Student: The target is a cytoplasmic protein from Gammaproteobacteria.

Target sequence: MNYDEITKITAERISDYMTEAVNTDSIAVAEMFHNAAWGVRTLWFELVTKIDIDIHKKNRYASYNLRRKNCG

Starting antibody Fv, numbered sequentially along each chain: VH: QVQLQESGPGLVKPSETLSLTCAVSGYSISGNNYWGWIRQPPGKGLEWIGSIYPGGITYYNPSLKSRVTISVDTSKNQFSLKLSSVTAADTAVYYCAGLQFTRYILPNWGQGTLVTVSS VL: QSVLTQPPSVSAAPGQKVTISCSGSSSNIGKRGVSWYQQLPGTAPKLLIYDNNKRPSGIPDRFSGSKSGTSATLGITGLQTGDEADYYCGTRGSKGSVVFGGGTKLEIK

Computed backbone of the complex, before any changes:
Amino acid sequence: MNYDEITKITAERISDYMTEAVNTDSIAVAEMFHNAAWGVRTLWFELVTKIDIDIHKKNRYASYNLRRKNCG
Amino acid sequence: QVQLQESGPGLVKPSETLSLTCAVSGYSISGNNYWGWIRQPPGKGLEWIGSIYPGGITYYNPSLKSRVTISVDTSKNQFSLKLSSVTAADTAVYYCAGLQFTRYILPNWGQGTLVTVSS
Amino acid sequence: QSVLTQPPSVSAAPGQKVTISCSGSSSNIGKRGVSWYQQLPGTAPKLLIYDNNKRPSGIPDRFSGSKSGTSATLGITGLQTGDEADYYCGTRGSKGSVVFGGGTKLEIK
Repeated sequence: MNYDEITKITAERISDYMTEAVNTDSIAVAEMFHNAAWGVRTLWFELVTKIDIDIHKKNRYASYNLRRKNCG
Repeated sequence: QVQLQESGPGLVKPSETLSLTCAVSGYSISGNNYWGWIRQPPGKGLEWIGSIYPGGITYYNPSLKSRVTISVDTSKNQFSLKLSSVTAADTAVYYCAGLQFTRYILPNWGQGTLVTVSS
Repeated sequence: QSVLTQPPSVSAAPGQKVTISCSGSSSNIGKRGVSWYQQLPGTAPKLLIYDNNKRPSGIPDRFSGSKSGTSATLGITGLQTGDEADYYCGTRGSKGSVVFGGGTKLEIK
């Protein structure tokens, strides 16, 4: 699974959780969905940082530009 | 202790874009929190402009949505406001704020910056 | 026009008490917590009350809040001249929005 695929899946999951978070009337449920979205974003950041390091070792200039373009 | 500070031009010409930046200290902009912009025309009330959540998810006041962009620069721990096609009606004090993410309350405000739209 | 309605002004003498109302609807105040903000002249708003009746650390207990149905009330007792300010109610709106009342000017006479 490459950088673009991981980023697309992550964005979709965050969007799904945030839709639930802002639409609920329950503070407890909103907190759960915010924490879920945050967790997904945090995991994504760890994964893409590791991928960027590996790509940088093999293809220095191309991977640098991809990371800058897609980091939030 | 979270601190917020607005910066940007205090004077903008009609039809141009208002652009402001908020520097956040004492907390990571990438943390689990919302960051928002609120404005107050002189002598008038508070108006929420919009908010941003980590991952780039934005929420905008429907009355302004077509003209507003809020974005984050994580490397500088800053977030920003762009409001396009301004008129005299956009003259206001602009505040940045942190929003507590589950209750949408604003416990931390910047000092505010006056932006005047004039020729 | 504000979604939440507040009286434009209220006044009272030092040492007295005052209430400030905030009127909303079943879609906002009726099901969501209310916050209150104090704005002293020339300053940024400061959170006074959240979750209808809770005070952040540092807010004296002479400030109180309540909610009944679709209306909320800020109460201030033992009024001091330093309480002269604008007061705003706020709540969650739909789809991640934030809604404020029109504001109430408190005059100490």

Tutor: The structures of the complexes, and all effects on binding, are computed rather than measured.

Student: The first candidate makes H:F101P and H:Y104V in CDR-H3. With H: and L: marking the antibody's heavy and light chains, and target residues unprefixed, what do the originals touch?

Tutor: H:F101 rests against E31 and H34, and its backbone hydrogen-bonds to H34. H:Y104 only grazes V22 and H34. The pair is predicted to be very harmful, leaving no reliable pose. Proline removes an aromatic ring and constrains the backbone, which may disrupt this loop, though valine could contribute.

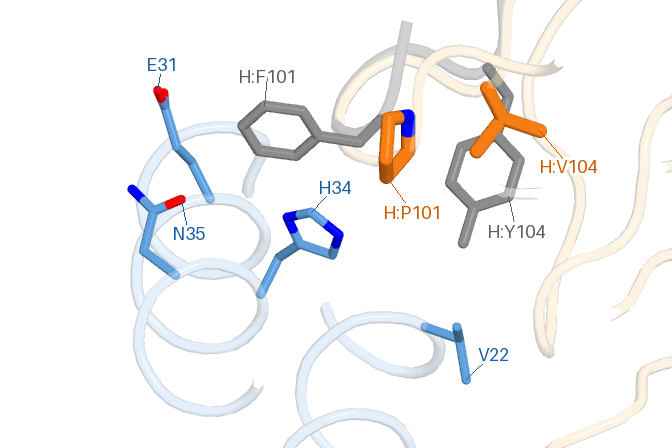
H:F101P and H:Y104V near V22, E31 and H34, with old side chains gray, new ones orange and target residues blue. These views use one predicted model apiece and draw its polar contacts as dashes; the text follows the consensus of the predictions, so the two can differ.

Student: What about H:P54L in CDR-H2 with L:K31R in CDR-L1?

Tutor: H:P54 lies against W38, and L:K31 forms a salt bridge with D25. This candidate is predicted to bind better and becomes the best design so far. Arginine keeps the bridge, while leucine reaches I14, A37 and R41 as well as W38. Fuller coverage of that largely hydrophobic patch is the likely reason, although neither substitution appears alone.

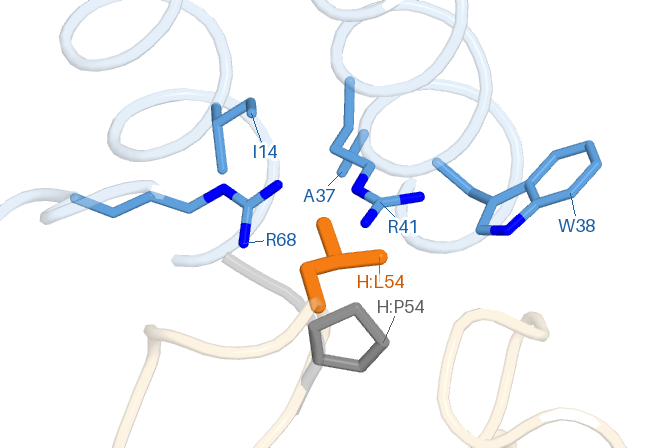
H:P54L among I14, A37, W38 and R41.

Student: Building on that, how do H:N32F in CDR-H1 and H:F101H fare?

Tutor: H:N32 hydrogen-bonds to N35 and touches W38, while H:F101 sits on E31 and H34. The substitutions are predicted to impair binding severely, and no dependable pose emerges. Phenylalanine cannot make asparagine's side-chain hydrogen bond, and histidine is smaller and more polar than the ring it replaces, so either might be responsible.

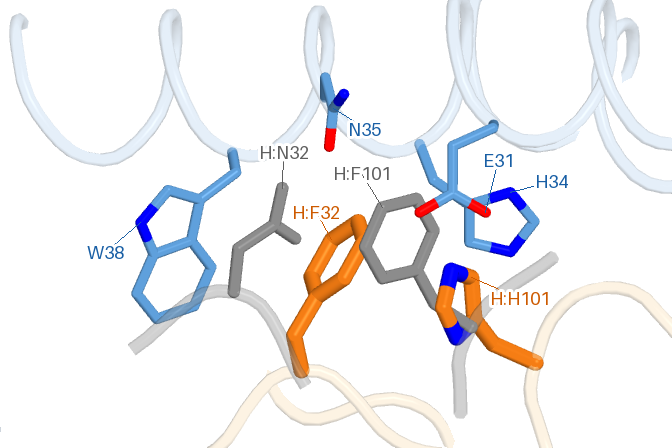
H:N32F and H:F101H beside E31, H34, N35 and W38.

Student: Suppose H:G56L is paired with H:F101G.

Tutor: H:G56 in CDR-H2 just brushes N70, and H:F101 has its contacts with E31 and H34. The prediction is diminished binding. Leucine finds L66, but glycine scarcely reaches H34, and the bond from H:N32 to N35 disappears. The new packing probably cannot make up for the missing ring.

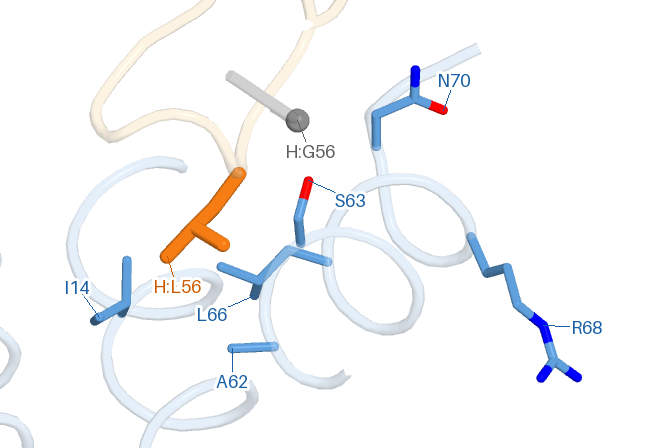
H:G56L near L66, R68 and N70.

Student: And H:F101E with L:R32H?

Tutor: These replace the ring against E31 and H34, and a CDR-L1 arginine that pairs with D25. They are predicted to be highly harmful, with no trustworthy pose. Glutamate could be repelled by E31, and histidine, short and usually neutral, is a poor substitute in a salt bridge.

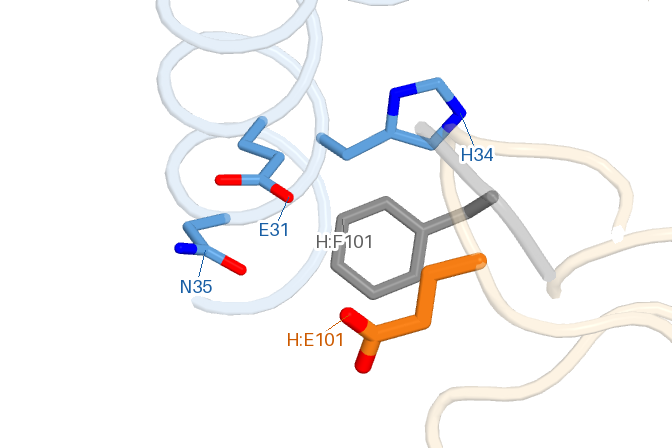
H:F101E beside E31, H34 and N35.

Student: What happens with two phenylalanines in CDR-H2, H:L54F and H:I57F?

Tutor: H:L54 spans I14, A37, W38 and R41, and H:I57 also touches I14. Binding is predicted to be worse. H:F57 adds M18, but H:F54 loses I14. Flat, rigid rings may fit this patch less closely than branched aliphatic side chains.

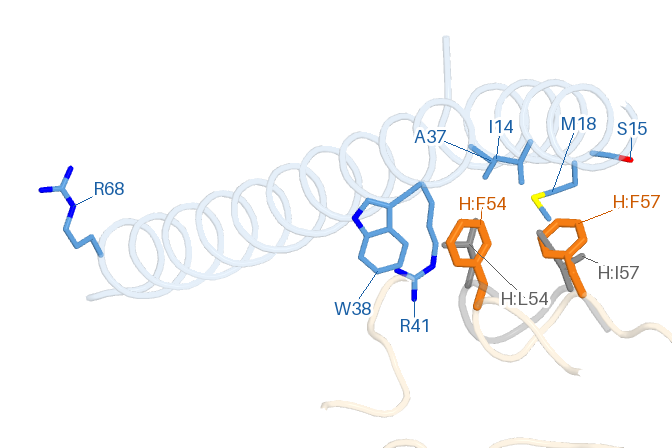
H:L54F and H:I57F near I14, M18, A37, W38 and R41.

Student: Next come H:Y104I and L:R31K.

Tutor: H:Y104 skims V22 and H34, and L:R31 is paired with D25. This candidate is predicted to impair binding. Lysine preserves the salt bridge, but isoleucine makes no lasting contact. Elsewhere, H:N32 and H:Y53 lose their hydrogen bonds to N35 and the H34 backbone. The tyrosine may support neighboring loops, though the return to lysine could also matter.

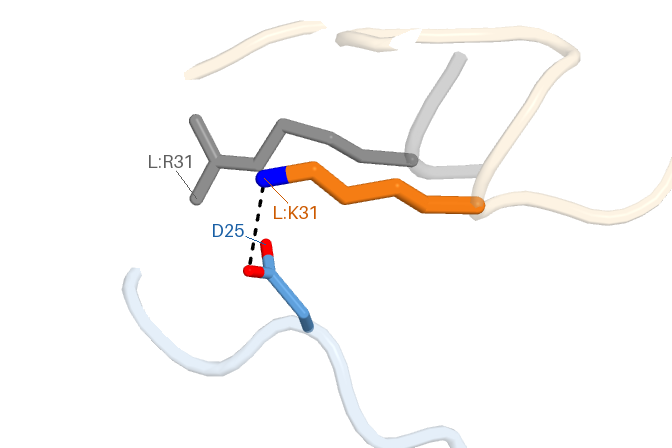
L:R31K next to D25.

Student: What if L:R31W and L:R32K come together?

Tutor: Both arginines form salt bridges with D25. A large drop in binding is predicted, and the antibody has no convincing placement. Tryptophan removes a positive charge and adds bulk, while lysine offers fewer hydrogen bonds than arginine. The hold on D25 probably suffers.

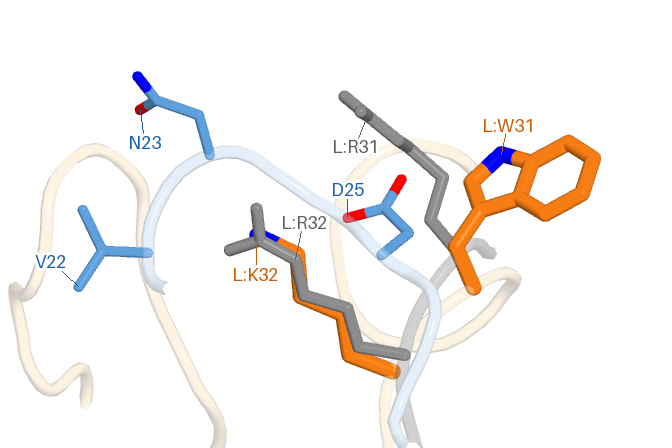
L:R31W and L:R32K near V22, N23 and D25.

Student: How does H:N32F do alongside L:R31K?

Tutor: H:N32 bonds to N35 and touches W38, and L:R31 bridges to D25. The combination is predicted to be harmful. Phenylalanine settles against H34 and W38 and lysine keeps the bridge, but the pose shifts and H:Y53 leaves H34. The ring may displace its neighbors, although lysine's share is unresolved.

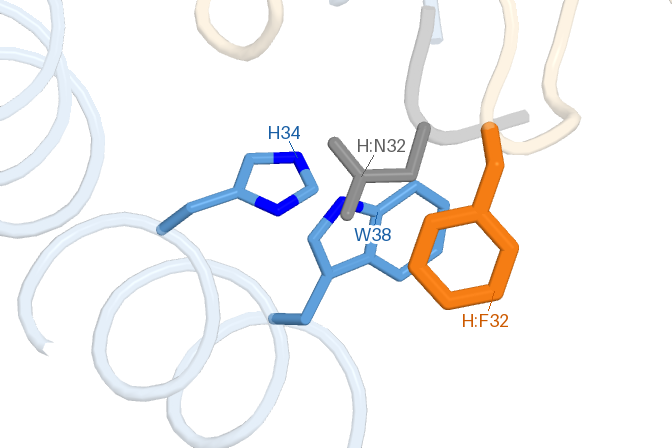
H:N32F beside H34 and W38, with the old binder overlaid on the new pose.

Student: What about H:S30L in CDR-H1 with H:Y59V in CDR-H2?

Tutor: H:S30 has only glancing contact with W38 and R41, and H:Y59 rests on V22. These substitutions are predicted to boost binding, giving a new best design so far. The backbone of H:L30 hydrogen-bonds to R41, and valine still touches V22. The antibody shifts, bringing H:Y53 onto V22, H:L54 onto M18 and H:I57 onto S15. That packing seems to outweigh the hydrogen bonds lost by H:N32 and H:Y53, but I cannot say which substitution drives it.

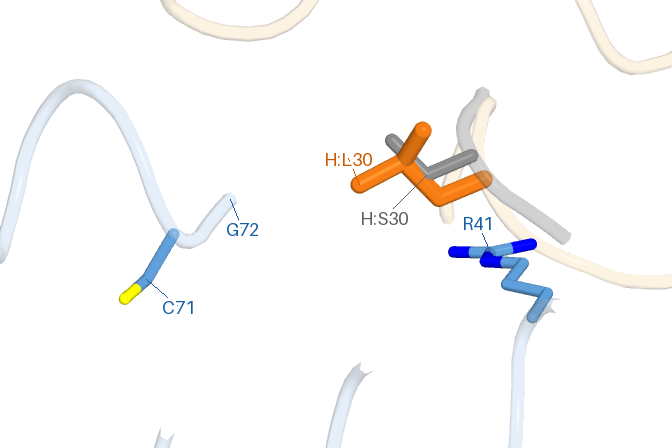
H:S30L near R41, C71 and G72, with the old binder overlaid on the new pose.

Student: From there, what do H:N32I and H:F101D do?

Tutor: H:N32 now touches just W38, while H:F101 nestles among M18, A21, V22 and H34. The candidate is predicted to bind much worse. Isoleucine retains W38, but aspartate makes no stable contact, and L:R31 and L:R92 lose salt bridges to D25. A short, charged side chain probably suits that largely nonpolar site badly.

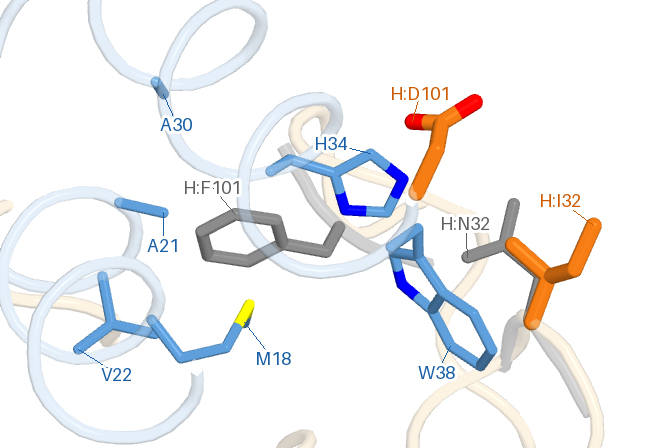
H:N32I and H:F101D among M18, A21, V22, H34 and W38.

Student: And H:L30I with H:L54P?

Tutor: H:L30 bonds to R41 through its backbone, and H:L54 covers I14, M18, A37 and W38. The pair is predicted to diminish binding sharply, with no credible pose. Proline reached only W38 in the starting design, so restoring it likely uncovers the patch. Isoleucine's branching near the backbone might also disturb CDR-H1.

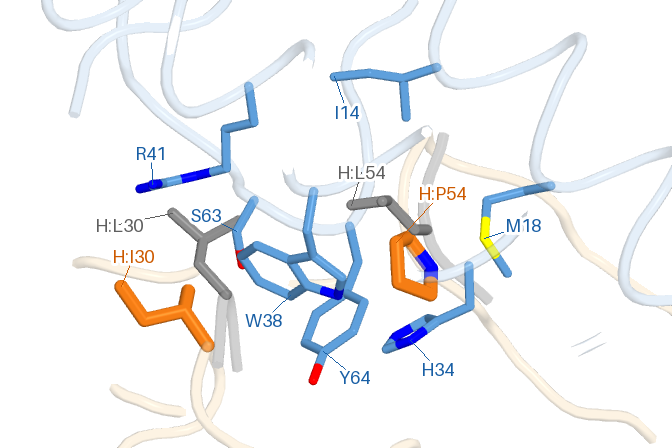
H:L30I and H:L54P near I14, M18, W38 and R41.

Student: How about H:G31V and H:Y34F, both in CDR-H1?

Tutor: H:G31 is barely within reach of W38. H:Y34 lies against the target's H34 and hydrogen-bonds to it and to W38. The predicted effect is strongly harmful. Valine adds no real contact, and phenylalanine packs against M18 and H34 without either hydrogen bond. The missing hydroxyl is a plausible cause, though replacing glycine could also strain the loop.

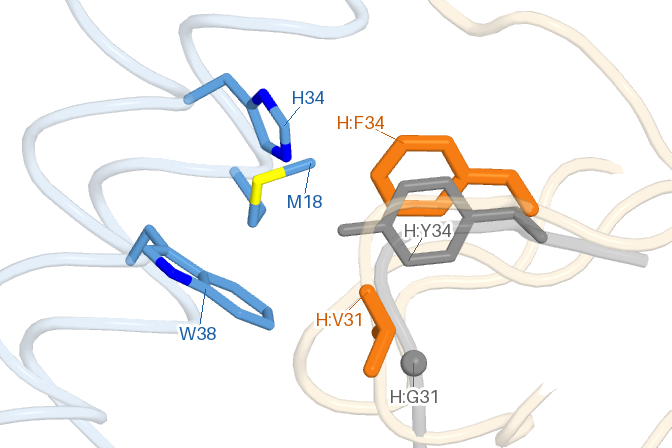
H:G31V and H:Y34F beside M18, H34 and W38.

Student: What follows from H:N32E and H:T102R?

Tutor: H:N32 touches W38, and H:T102 in CDR-H3 sits against A30 and E31. This candidate is predicted to improve binding and takes over as the best design so far. Glutamate packs against H34 and W38, while arginine forms a salt bridge with E31 and a hydrogen bond to N35. Its length and positive charge appear to suit those polar residues, though the gain belongs to the pair.

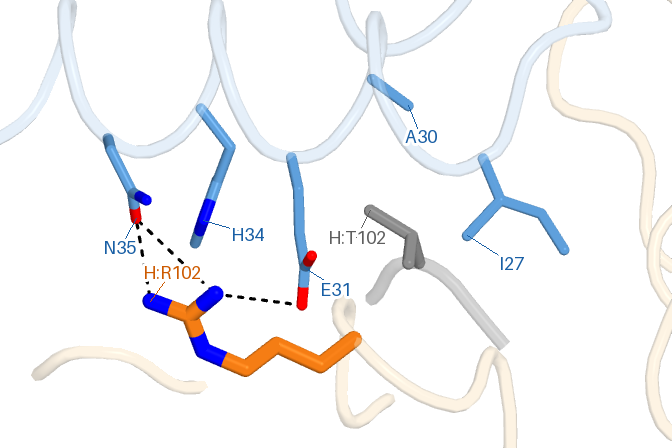
H:T102R near A30, E31, H34 and N35.

Student: With those in place, what of H:Y34H and H:L54I?

Tutor: H:Y34 hydrogen-bonds to H34 and W38, and H:L54 contacts I14, M18, A37, W38 and R41. Weaker binding is predicted. The pose moves, the new histidine keeps the bond to H34 but only packs against W38, and isoleucine misses A37. Both replacements seem to fall short of the original reach.

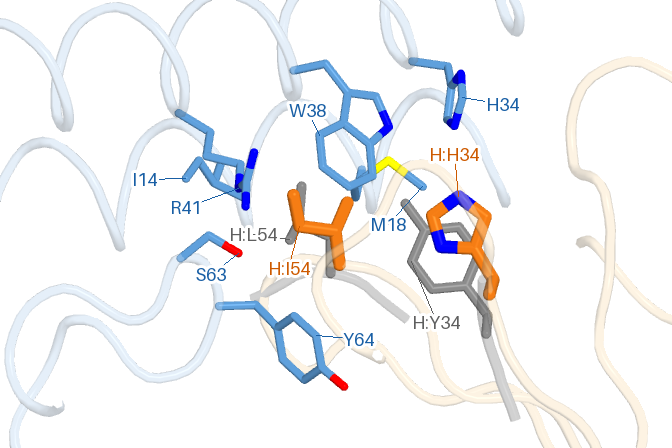
H:Y34H and H:L54I among I14, M18, H34, W38 and R41.

Student: Consider H:L30Q with H:Y53W.

Tutor: H:L30 has its backbone bond to R41, and H:Y53 in CDR-H2 lies on M18 and V22. The substitutions are predicted to be harmful. Glutamine and tryptophan preserve those same contacts, so the contacts do not explain the result.

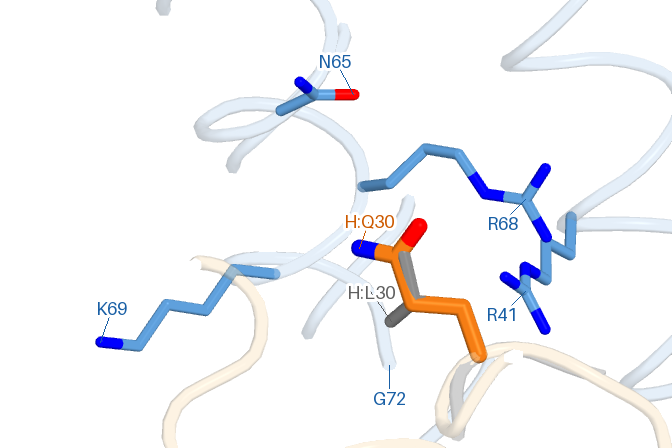
H:L30Q near R41, N65 and R68.

Student: What about H:V59I and H:F101W?

Tutor: H:V59 touches V22, and H:F101 now fits against A21, A30 and H34. Binding is predicted to be far worse. Isoleucine keeps V22, but tryptophan lies against E31 and H34, away from the alanines. H:R102 loses its bond to N35, and L:R32 its bond to the D25 backbone. The larger ring may not fit the space phenylalanine occupies.

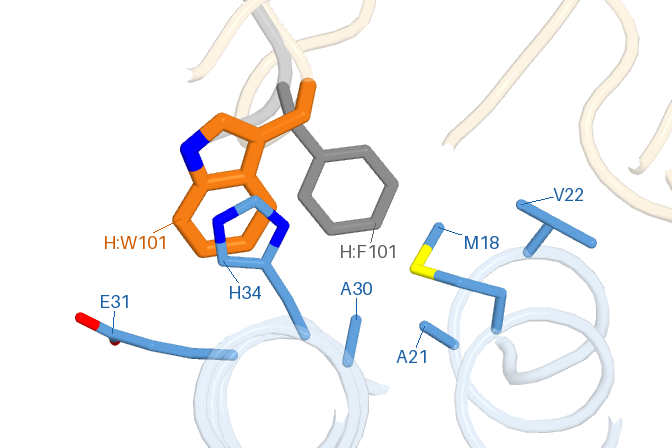
H:F101W among A21, A30, E31 and H34.

Student: And L:R92Q with L:G96N in CDR-L3?

Tutor: L:R92 hydrogen-bonds to the backbone of A21 and V22, and L:G96 makes a backbone-to-backbone bond with V22. This pair is predicted to impair binding. The pose shifts, glutamine has no persistent contact, and asparagine merely packs against V22. Arginine's reach and glycine's compactness probably help the loop meet the target's backbone.

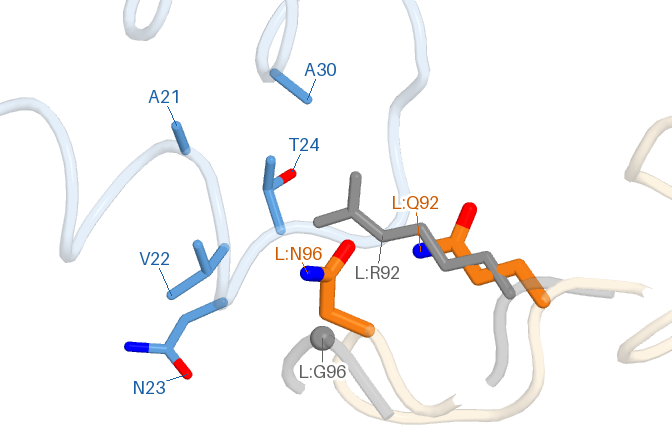
L:R92Q and L:G96N near A21, V22, N23 and T24.

Student: Which design is best overall?

Tutor: The one carrying H:S30L, H:N32E, H:P54L, H:Y59V, H:T102R and L:K31R. It is predicted to bind far better than the starting antibody, with moderate confidence in the modelled interface.

Final sequence: VH: QVQLQESGPGLVKPSETLSLTCAVSGYSILGENYWGWIRQPPGKGLEWIGSIYLGGITVYNPSLKSRVTISVDTSKNQFSLKLSSVTAADTAVYYCAGLQFRRYILPNWGQGTLVTVSS VL: QSVLTQPPSVSAAPGQKVTISCSGSSSNIGRRGVSWYQQLPGTAPKLLIYDNNKRPSGIPDRFSGSKSGTSATLGITGLQTGDEADYYCGTRGSKGSVVFGGGTKLEIK

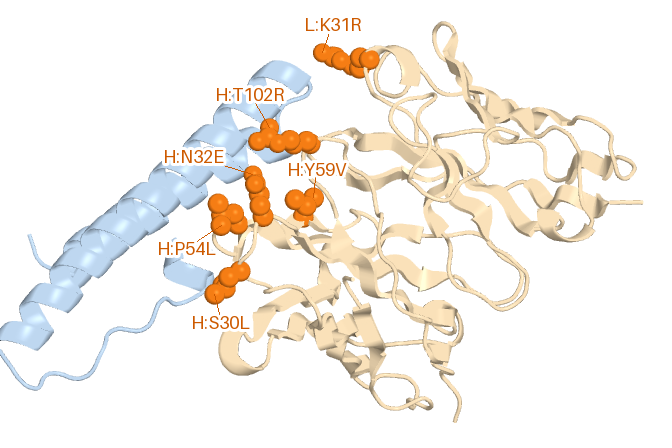
The final complex, with the target pale blue, the binder pale orange and side chains that differ from the start as orange spheres.

Student: So what does this target want from a binder?

Tutor: The predictions favor aliphatic side chains across its hydrophobic helical surface: H:L54 over I14, M18, A37 and W38, H:I57 at S15 and M18, and H:V59 at V22. Aromatic rings complete the packing, with H:Y53 on M18 and V22, and H:F101 against A21, A30 and H34.

For the polar contacts, they favor H:Y34 bonding to H34 and W38, H:E32 resting beside it, and the H:L30 backbone meeting R41. The acidic residues suit arginines, H:R102 at E31 and L:R32 at D25, while L:R92 and L:G96 hold the backbone around A21 and V22.

Because the substitutions came in pairs, individual effects remain inferences. The most consistent warning is against replacing H:F101, since every candidate that does so is predicted to bind worse, whether the replacement is smaller, larger or charged. The predictions also discourage proline, phenylalanine or isoleucine at H:54, removing the hydroxyl of H:Y34, and giving up the light-chain arginines.